Designing a minibinder against a bacterial DUF4258 domain

A lone cysteine sits in the middle of the binding site on our target, a bacterial DUF4258 domain-containing protein. The starting design, a 93-residue minibinder, reaches it twice: from its first helix, which lies across the target's sheet, and from its C-terminal strand, which pairs with the cysteine's own strand. All structures and outcomes here are computed, not measured.

Target sequence: MRLLHDYQGVPIRLTDERLNHILEHPEMVGLEGVIGETLSQPETVLGSISDPDAHLYYRLYTATLVGEKYLCVVVKFGQEDAFVVTA

Starting binder: SEPFRRLMQVIMRAVLDYAEEGEADYEKYLRLAREVAEDFSPETRRRILEALDEAEREGVESLEEFIRLGERLMRIAAGGGSHFRFIFIFINN

Modelled complex:
């Protein structure tokens, strides 16, 4: 179990198995620490207007040989499982 | 730039709705993107509106299709020379 925190100190739980699965995606090469960094130091946070608590944290990362990448972490609170991301 | 930031937020709002509800009203977010397009320079606005017109005719049927459109729109907004990618990670906490 990996315990991350967002910019307000809210705990976000991510199993080691789930984290390893995320890091296996080709787009995540060299980006192991950026999930935690995006949660703790986001450029922007968008919150749900409705009652279900989902938050979207995003931050710009620039690769030297590739264009700009926005890492976008969407957390839905009140559930235990993470699910597969898109590129 | 302010219009660039607002366009980004339109795209991100659709993704947030999808995360909360398992679906998103993509037509709504295409309309919001049209409104934001009005604040860009005439050439950039024209290109954004053309992309939105194409997407509307074809229909946006999935989150993946919407995200690809969003990347295209952000590339136009950045002047066409950028290579934009979104990496979305969904966490149920």

Each candidate mutates the baseline, meaning the best binder so far, and is compared with it. Mutated positions always belong to the binder.

Candidate 1. His83→Lys changes a loop residue that rests on target Val66 and Gly67 and shares a backbone hydrogen bond with Glu68. The mutation is predicted to be neutral, and the baseline stays. Lysine keeps the bond but loses the packing, which suggests that this packing contributes little.

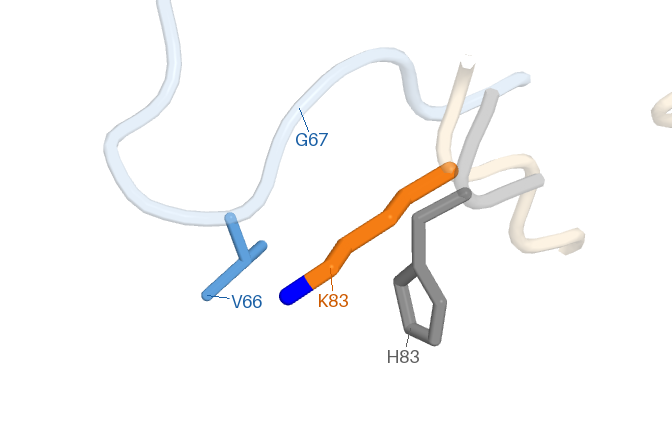
His83→Lys beside target Val66 and Gly67, with the old side chain gray, the new one orange and the target's residues blue. The close-ups each come from a single predicted structure, whose polar contacts are dashed; the discussion ignores those that don't recur across predictions.

Candidate 2. Leu16→Met + Phe90→His alters both binding elements. Leu16, in the first helix, touches target Leu46, Gly47, Ala54 and His55; Phe90, in the strand, touches target Val74 and Phe83. Predicted affinity falls sharply. Both new residues actually reach more neighbors, so lost contacts are a poor explanation. A polar histidine may suit its hydrophobic surroundings badly, though methionine could share the blame.

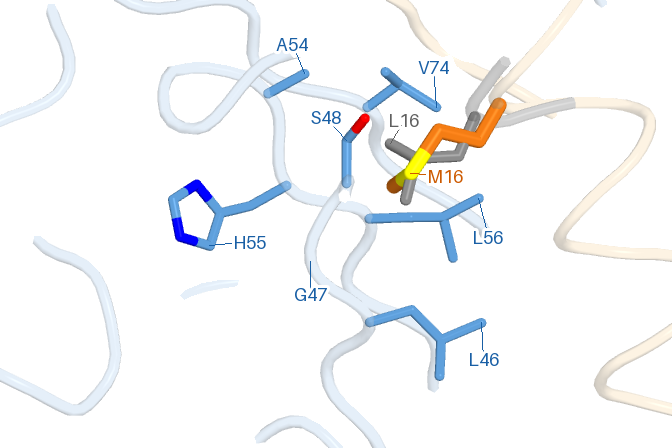
Leu16→Met among target Leu46, Gly47, Ala54, His55 and Leu56.

Candidate 3. Phe84→Val + Arg85→Ser sits where the binder's loop becomes its strand. Phe84 leans on target Tyr70, while Arg85 pairs through its backbone with target Glu68 and Tyr70. The pair is predicted to be beneficial and becomes the baseline. Those contacts survive, and Ser85 adds a hydrogen bond to target Lys69. A neutral hydroxyl plausibly suits that lysine better than a positive arginine does, but neither mutation is tested alone.

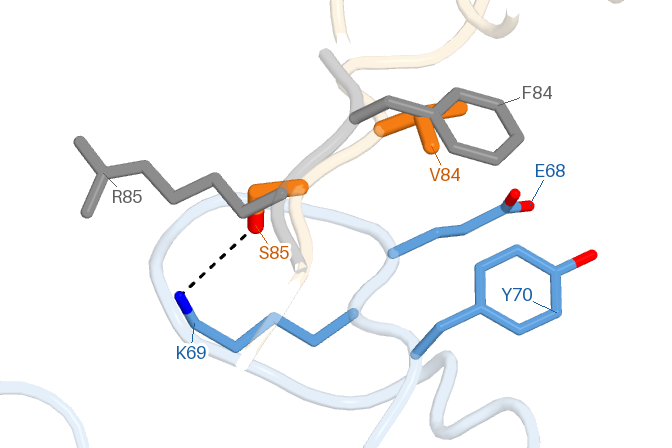
Phe84→Val + Arg85→Ser with target Glu68, Lys69 and Tyr70.

Candidate 4. Arg13→Gly + Leu16→Ala shortens two helix side chains. Arg13 only grazes target Leu46 and Gly47, whereas Leu16 lies against target Leu46, Ala54 and His55. The calculation strongly disfavors the result. Neither replacement holds a lasting contact, and binder Met12 and Val15 lose packing too. The helix probably loses an anchor, and glycine may also destabilize it.

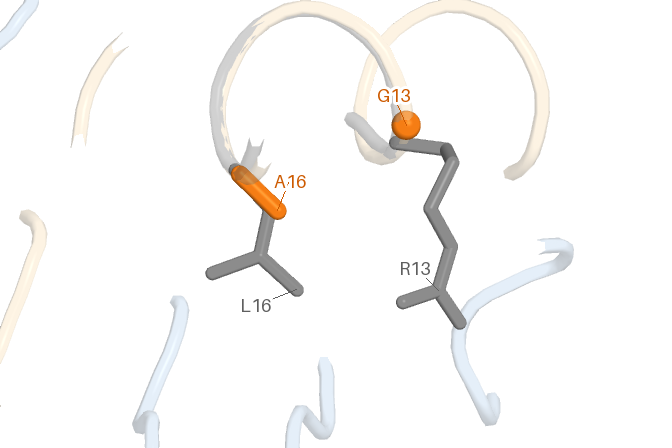
Arg13→Gly + Leu16→Ala, with the old binder laid onto the new pose and no target residue near enough to draw.

Candidate 5. In Glu20→Val + Glu64→Arg + Ile67→Thr + His83→Lys, Glu20 starts out against target Ala54 and the similarly charged Asp53, with hydrogen bonds to Ala54 and Lys76. Binder Glu64 and Ile67 make no stable contact, and His83 hydrogen-bonds to target Val66 and Glu68. Predicted affinity rises, and all four are carried forward. Val20 now rests on target Asp51, binder Glu21 bonds to target Ser50, and Leu16 packs more widely. Relief of charge repulsion is a reasonable guess, although the group prevents assigning credit.

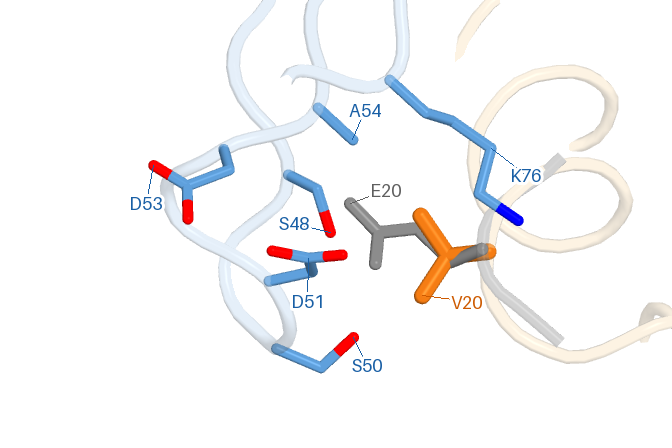
Glu20→Val near target Ser50, Asp51, Asp53, Ala54 and Lys76.

Candidate 6. Asn93→Val changes the binder's last residue, which hydrogen-bonds to the backbone of target Pro11, Arg13 and Lys76 and touches Ile12 and Phe77. This mutation is predicted to be helpful and joins the baseline. Valine gives up the bonds to Pro11 and Arg13, but packs against target Val75 and Phe77 and pairs with both Lys76 and Gly78. Being hydrophobic and β-branched, it likely suits both these neighbors and the strand conformation.

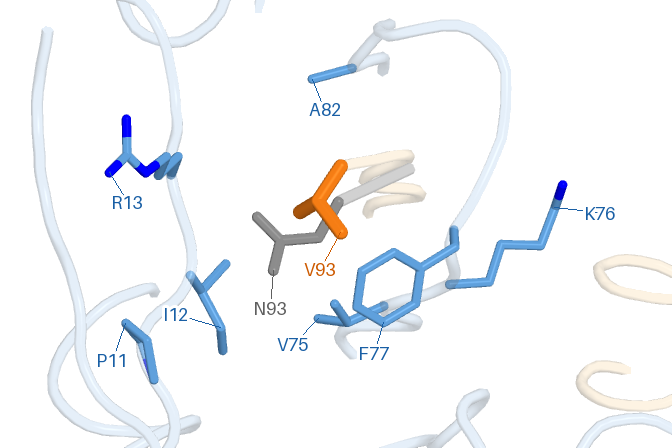
Asn93→Val among target Pro11, Ile12, Arg13, Val75, Lys76 and Phe77.

Candidate 7. Asn92→His + Val93→Trp enlarges the strand's tip. Asn92 hydrogen-bonds to target Lys76, Gln79 and Asp81 and touches Glu80; Val93 sits on target Val75 and Phe77. The combination is predicted to be harmful. Tryptophan finds no additional partners, while histidine loses the bonds to Lys76 and Gln79. The thinner polar network may be the cost, though tryptophan's bulk could also matter.

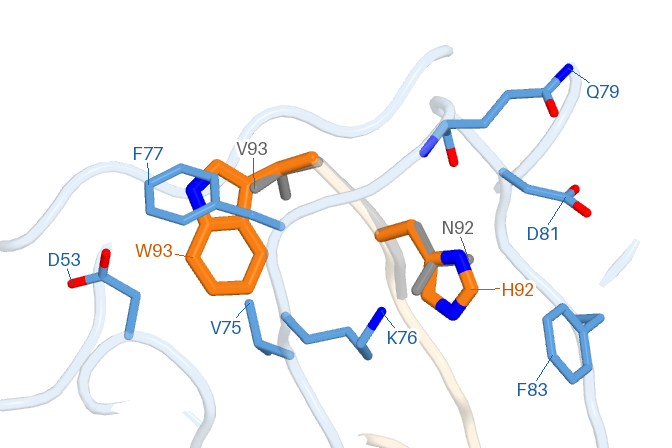
Asn92→His + Val93→Trp with target Val75, Lys76, Phe77, Gln79 and Asp81.

Candidate 8. The mutations are Ala19→Asp + Arg64→Ile + Lys83→Asn + Ile91→Asp. Ala19 touches target Val74, Arg64 touches target Ala87, and Lys83 brushes the target's Val66 loop. Ile91 packs on target Val73 and pairs with Val74 and Lys76. Predicted affinity drops steeply. Asp91 gains a salt bridge to target Arg18 but loses the Val73 packing and the Val74 pairing. Two charges placed beside valines probably cost more than one salt bridge repays.

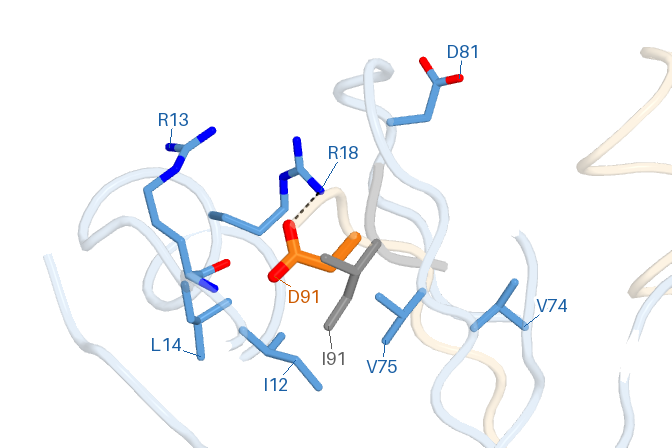
Ile91→Asp near target Ile12, Leu14, Arg18, Val74 and Val75.

Candidate 9. Ala19→Asp + Arg68→Glu replaces the alanine on target Val74 and an arginine in the fourth helix that skims target Ala87. The pair is predicted to be highly deleterious. Asp19 touches target Val74 and Lys76 without forming a salt bridge, and Glu68 of the binder makes no regular contact. Stripping water from a carboxylate beside valine is a likely penalty, but the charge reversal may contribute.

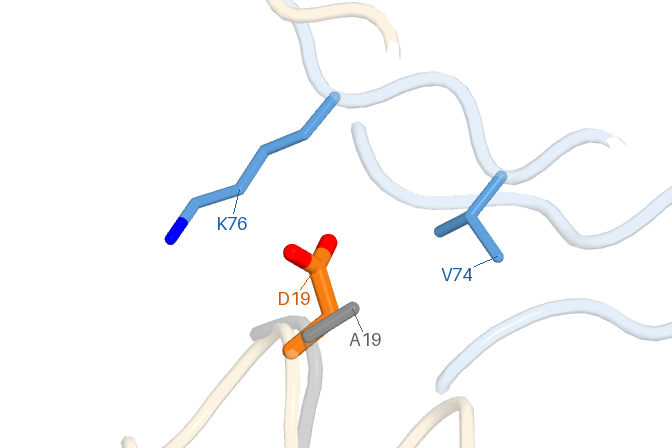
Ala19→Asp beside target Val74 and Lys76.

Candidate 10. Phe4→Val + Leu16→Ile + Val20→Ile + Phe86→Tyr involves two residues at target Tyr70: Phe4 lightly and Phe86 more firmly. Leu16 covers target Leu46, Gly47, Ser48, His55 and Leu56, and Val20 meets target Asp51. The set is heavily disfavored by the calculation. No reliable binding arrangement emerges, so contacts cannot tell us why these conservative-looking changes add up so poorly.

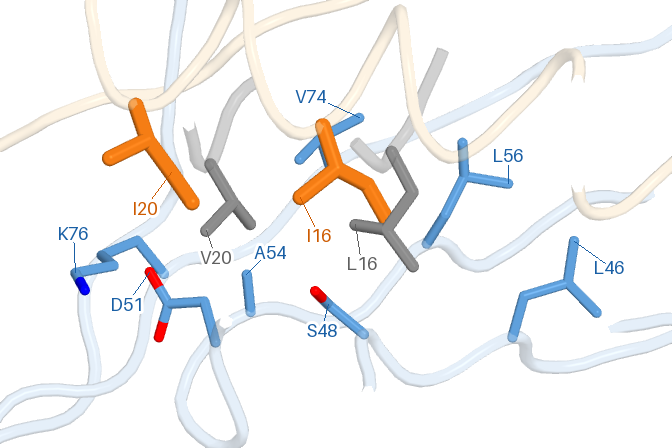
Leu16→Ile + Val20→Ile near target Leu46, Ser48, Asp51, Ala54 and Leu56.

Candidate 11. Phe90→Ile removes the ring that lies on target Val74, Phe83 and Val85. The change is predicted to be harmless, with no real gain, so Phe90 stays. Isoleucine keeps Phe83 and Val85, while binder Leu16 picks up the contact with target Val74. This position apparently needs hydrophobic bulk more than an aromatic ring.

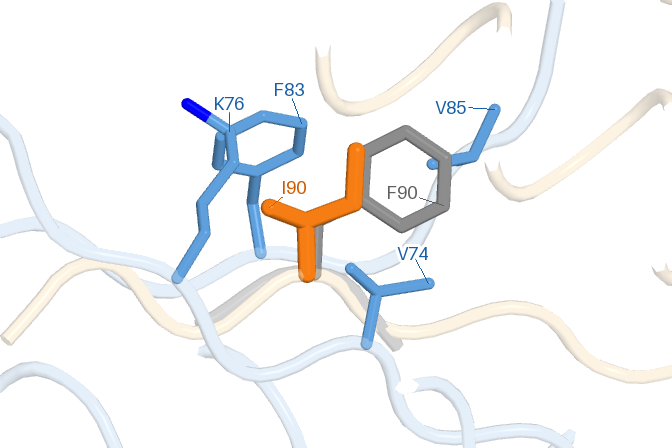
Phe90→Ile with target Val74, Lys76, Phe83 and Val85.

Candidate 12. Arg68→Gln + Ile87→Leu changes the arginine near target Ala87 and a strand residue that packs against target Glu27, Met28 and Lys69. Predicted affinity falls. Leucine trades Met28 for Leu71, glutamine makes no lasting contact, and binder Phe90 loses its backbone pairing with target Phe83. Leucine's weaker preference for strands may matter, but the two effects are not separated.

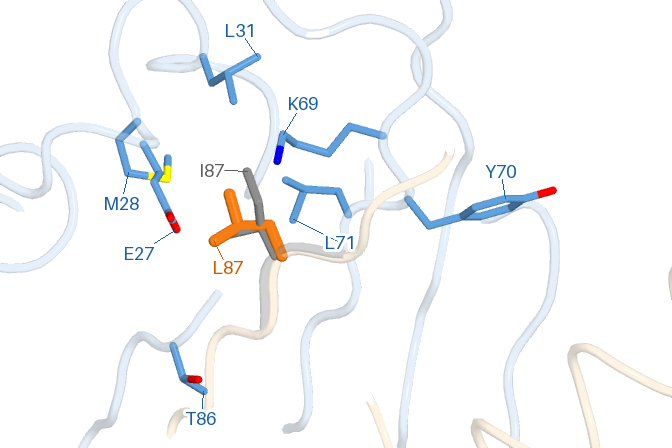
Ile87→Leu among target Glu27, Met28, Lys69 and Leu71.

Candidate 13. Arg68→Lys + Phe88→Glu again alters the arginine near target Ala87, along with the ring that covers target Cys72; Phe88 also pairs with target Val85. This is predicted to be very harmful. Lys68 does not engage the target, and Glu88 only brushes it and loses the pairing. A charge over the largely nonpolar cysteine seems the likelier culprit.

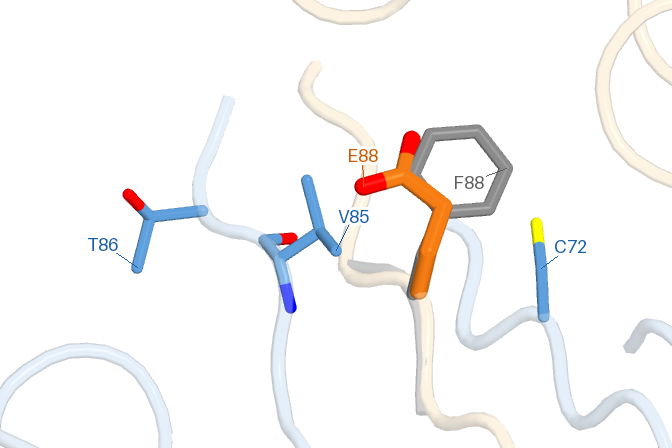
Phe88→Glu beside target Cys72, Val85 and Thr86.

Candidate 14. Ala19→Tyr + Lys83→Tyr puts rings in place of the alanine on target Val74 and the lysine brushing target Val66, Gly67 and Glu68. The calculation disfavors it. Neither ring gains a partner, and binder Val20 leaves target Asp51. Tyr19 may be too large to let the helix settle, although Tyr83 cannot be excluded.

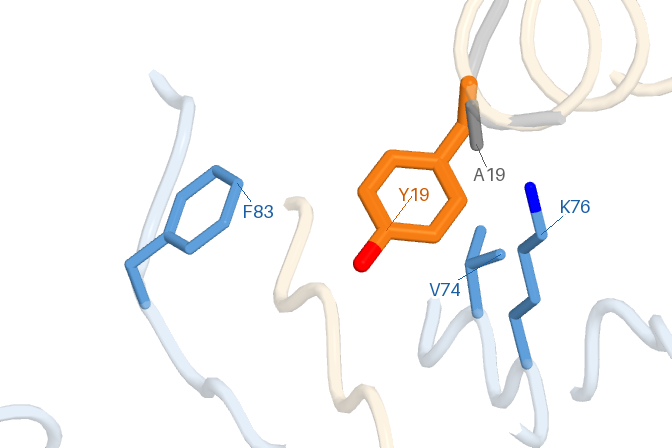
Ala19→Tyr near target Val74, Lys76 and Phe83.

Candidate 15. In Met12→Glu + Arg68→Phe + Lys83→Arg + Ile91→Phe, two residues are well packed: Met12 on target Leu56, Tyr58 and Cys72, and Ile91 on target Val73. Arg68 and Lys83 touch only lightly. Predicted affinity plunges, and the model finds no trustworthy complex. Burying a charge at position 12 or crowding position 91 could be responsible, but there are no contacts to check.

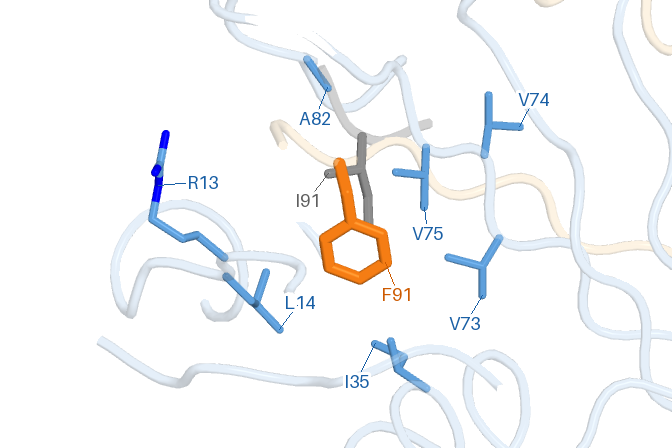
Ile91→Phe among target Leu14, Ile35, Val73, Val75 and Ala82.

Candidate 16. Ala19→Ser adds one hydroxyl to the methyl group resting on target Val74. It is predicted to be deleterious. Serine makes only glancing contact with Val74 and Lys76 and gains no hydrogen bond. Taken with the aspartate and tyrosine candidates, this suggests a spot suited to something both small and nonpolar.

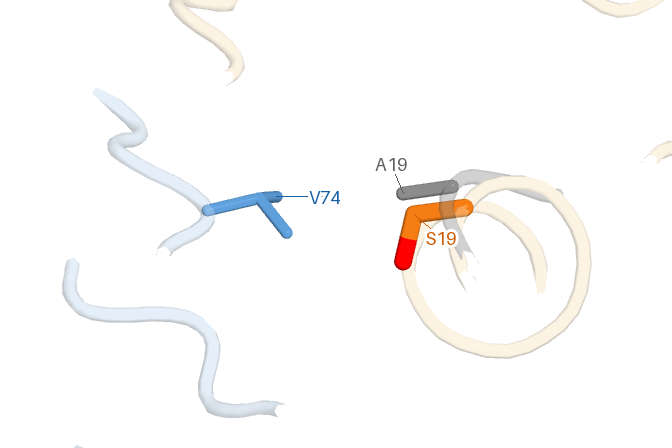
Ala19→Ser beside target Val74.

Candidate 17. Ile87→Lys + Phe88→Leu + Ile89→Thr + Phe90→Met rewrites the middle of the strand. Ile87 and Ile89 face the target's helices, with Ile89 touching Ile22, Met28, Ile35 and Leu71; Phe88 and Phe90 cover target Cys72, Val74, Phe83 and Val85. The calculation disfavors this by a wide margin. Lys87 forms a salt bridge with target Glu27, but pairing with Cys72 and Val74 disappears, and positions 89 and 90 shift toward target Thr86 and Ala87. The strand probably needs its hydrophobic anchors to stay in register.

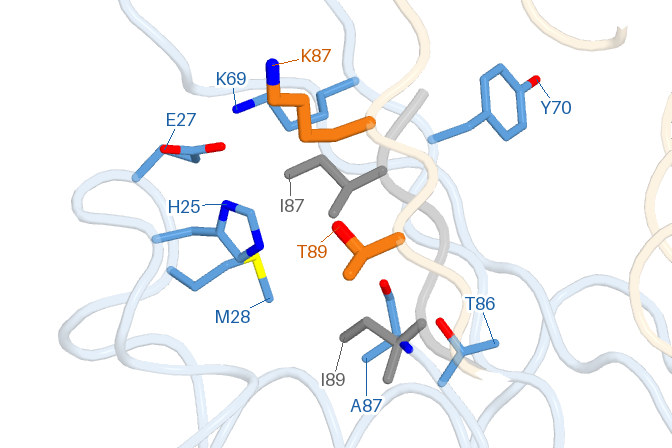
Ile87→Lys + Ile89→Thr with target Glu27, Met28, Lys69, Thr86 and Ala87.

Candidate 18. Met12→Trp enlarges the helix residue lying on target Leu56, Tyr58 and Cys72. The mutation is predicted to be severely deleterious. Tryptophan keeps all three partners and adds target Leu46 and Tyr70, so the contacts alone do not explain the outcome. A rigid double ring may strain a space that flexible methionine fits easily.

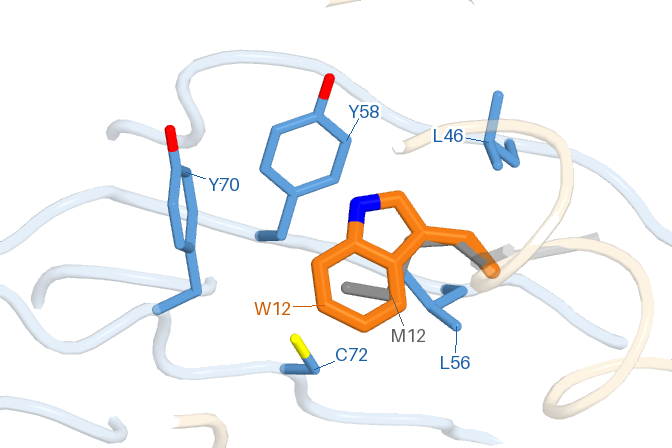
Met12→Trp among target Leu46, Leu56, Tyr58, Tyr70 and Cys72.

Candidate 19. Met12→Leu + Arg68→Leu + Val84→Arg + Ile87→Leu changes the methionine over target Cys72, the arginine near target Ala87, the valine on target Tyr70 and the isoleucine against target Glu27, Met28 and Lys69. Predicted affinity falls a long way. Arg84 gains a salt bridge to target Glu68, and Leu68 packs on Ala87. However, Leu12 no longer reaches Cys72, and binder Val15 and Ile89 lose target Leu56 and Met28, respectively. Looser hydrophobic packing plausibly outweighs the gains.

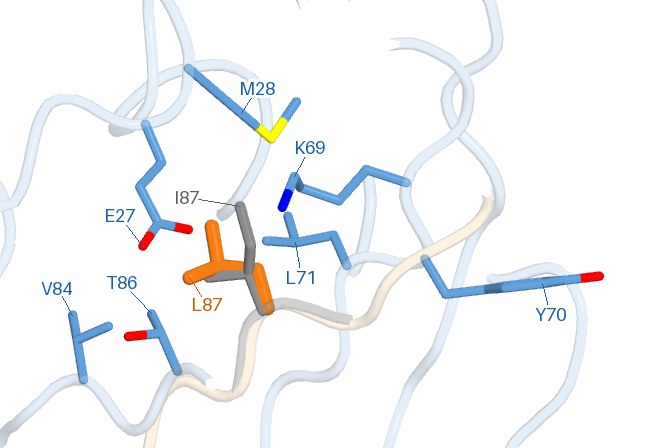
Ile87→Leu with target Glu27, Met28, Lys69, Tyr70 and Leu71.

The best design overall is candidate 6, carrying Glu20→Val + Glu64→Arg + Ile67→Thr + His83→Lys + Phe84→Val + Arg85→Ser + Asn93→Val. It is predicted to bind far better than the starting design, with a confidently modelled interface.

Final binder: SEPFRRLMQVIMRAVLDYAVEGEADYEKYLRLAREVAEDFSPETRRRILEALDEAEREGVESLREFTRLGERLMRIAAGGGSKVSFIFIFINV

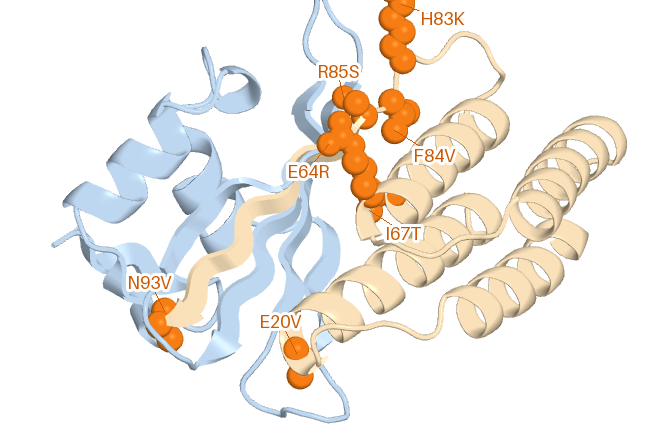
The whole final complex, with the target pale blue, the binder pale orange and side chains that differ from the start as orange spheres.

For this target, the predictions favor a binder strand paired along target Glu68 to Gly78, with hydrophobic side chains on both faces. Binder Ile87, Ile89 and Ile91 fill one face, while Phe88 covers target Cys72 and position 90 accepts phenylalanine or isoleucine. At the ends, the favored binder has Ser85 beside target Lys69, Asn92 bonding to target Lys76, and Val93 against target Val75 and Phe77.

On the binder's helix, they favor flexible Met12 over the target cysteine, Leu16 on target Leu46 and Leu56, small nonpolar Ala19 on target Val74, and uncharged Val20 near the target's aspartates. They disfavor tryptophan at position 12, serine at 19, and combinations that put charges into the hydrophobic contacts, even when a salt bridge results. The clearest single-mutation evidence concerns positions 12, 19, 83, 90 and 93; the other preferences are inferred from contacts and grouped mutations.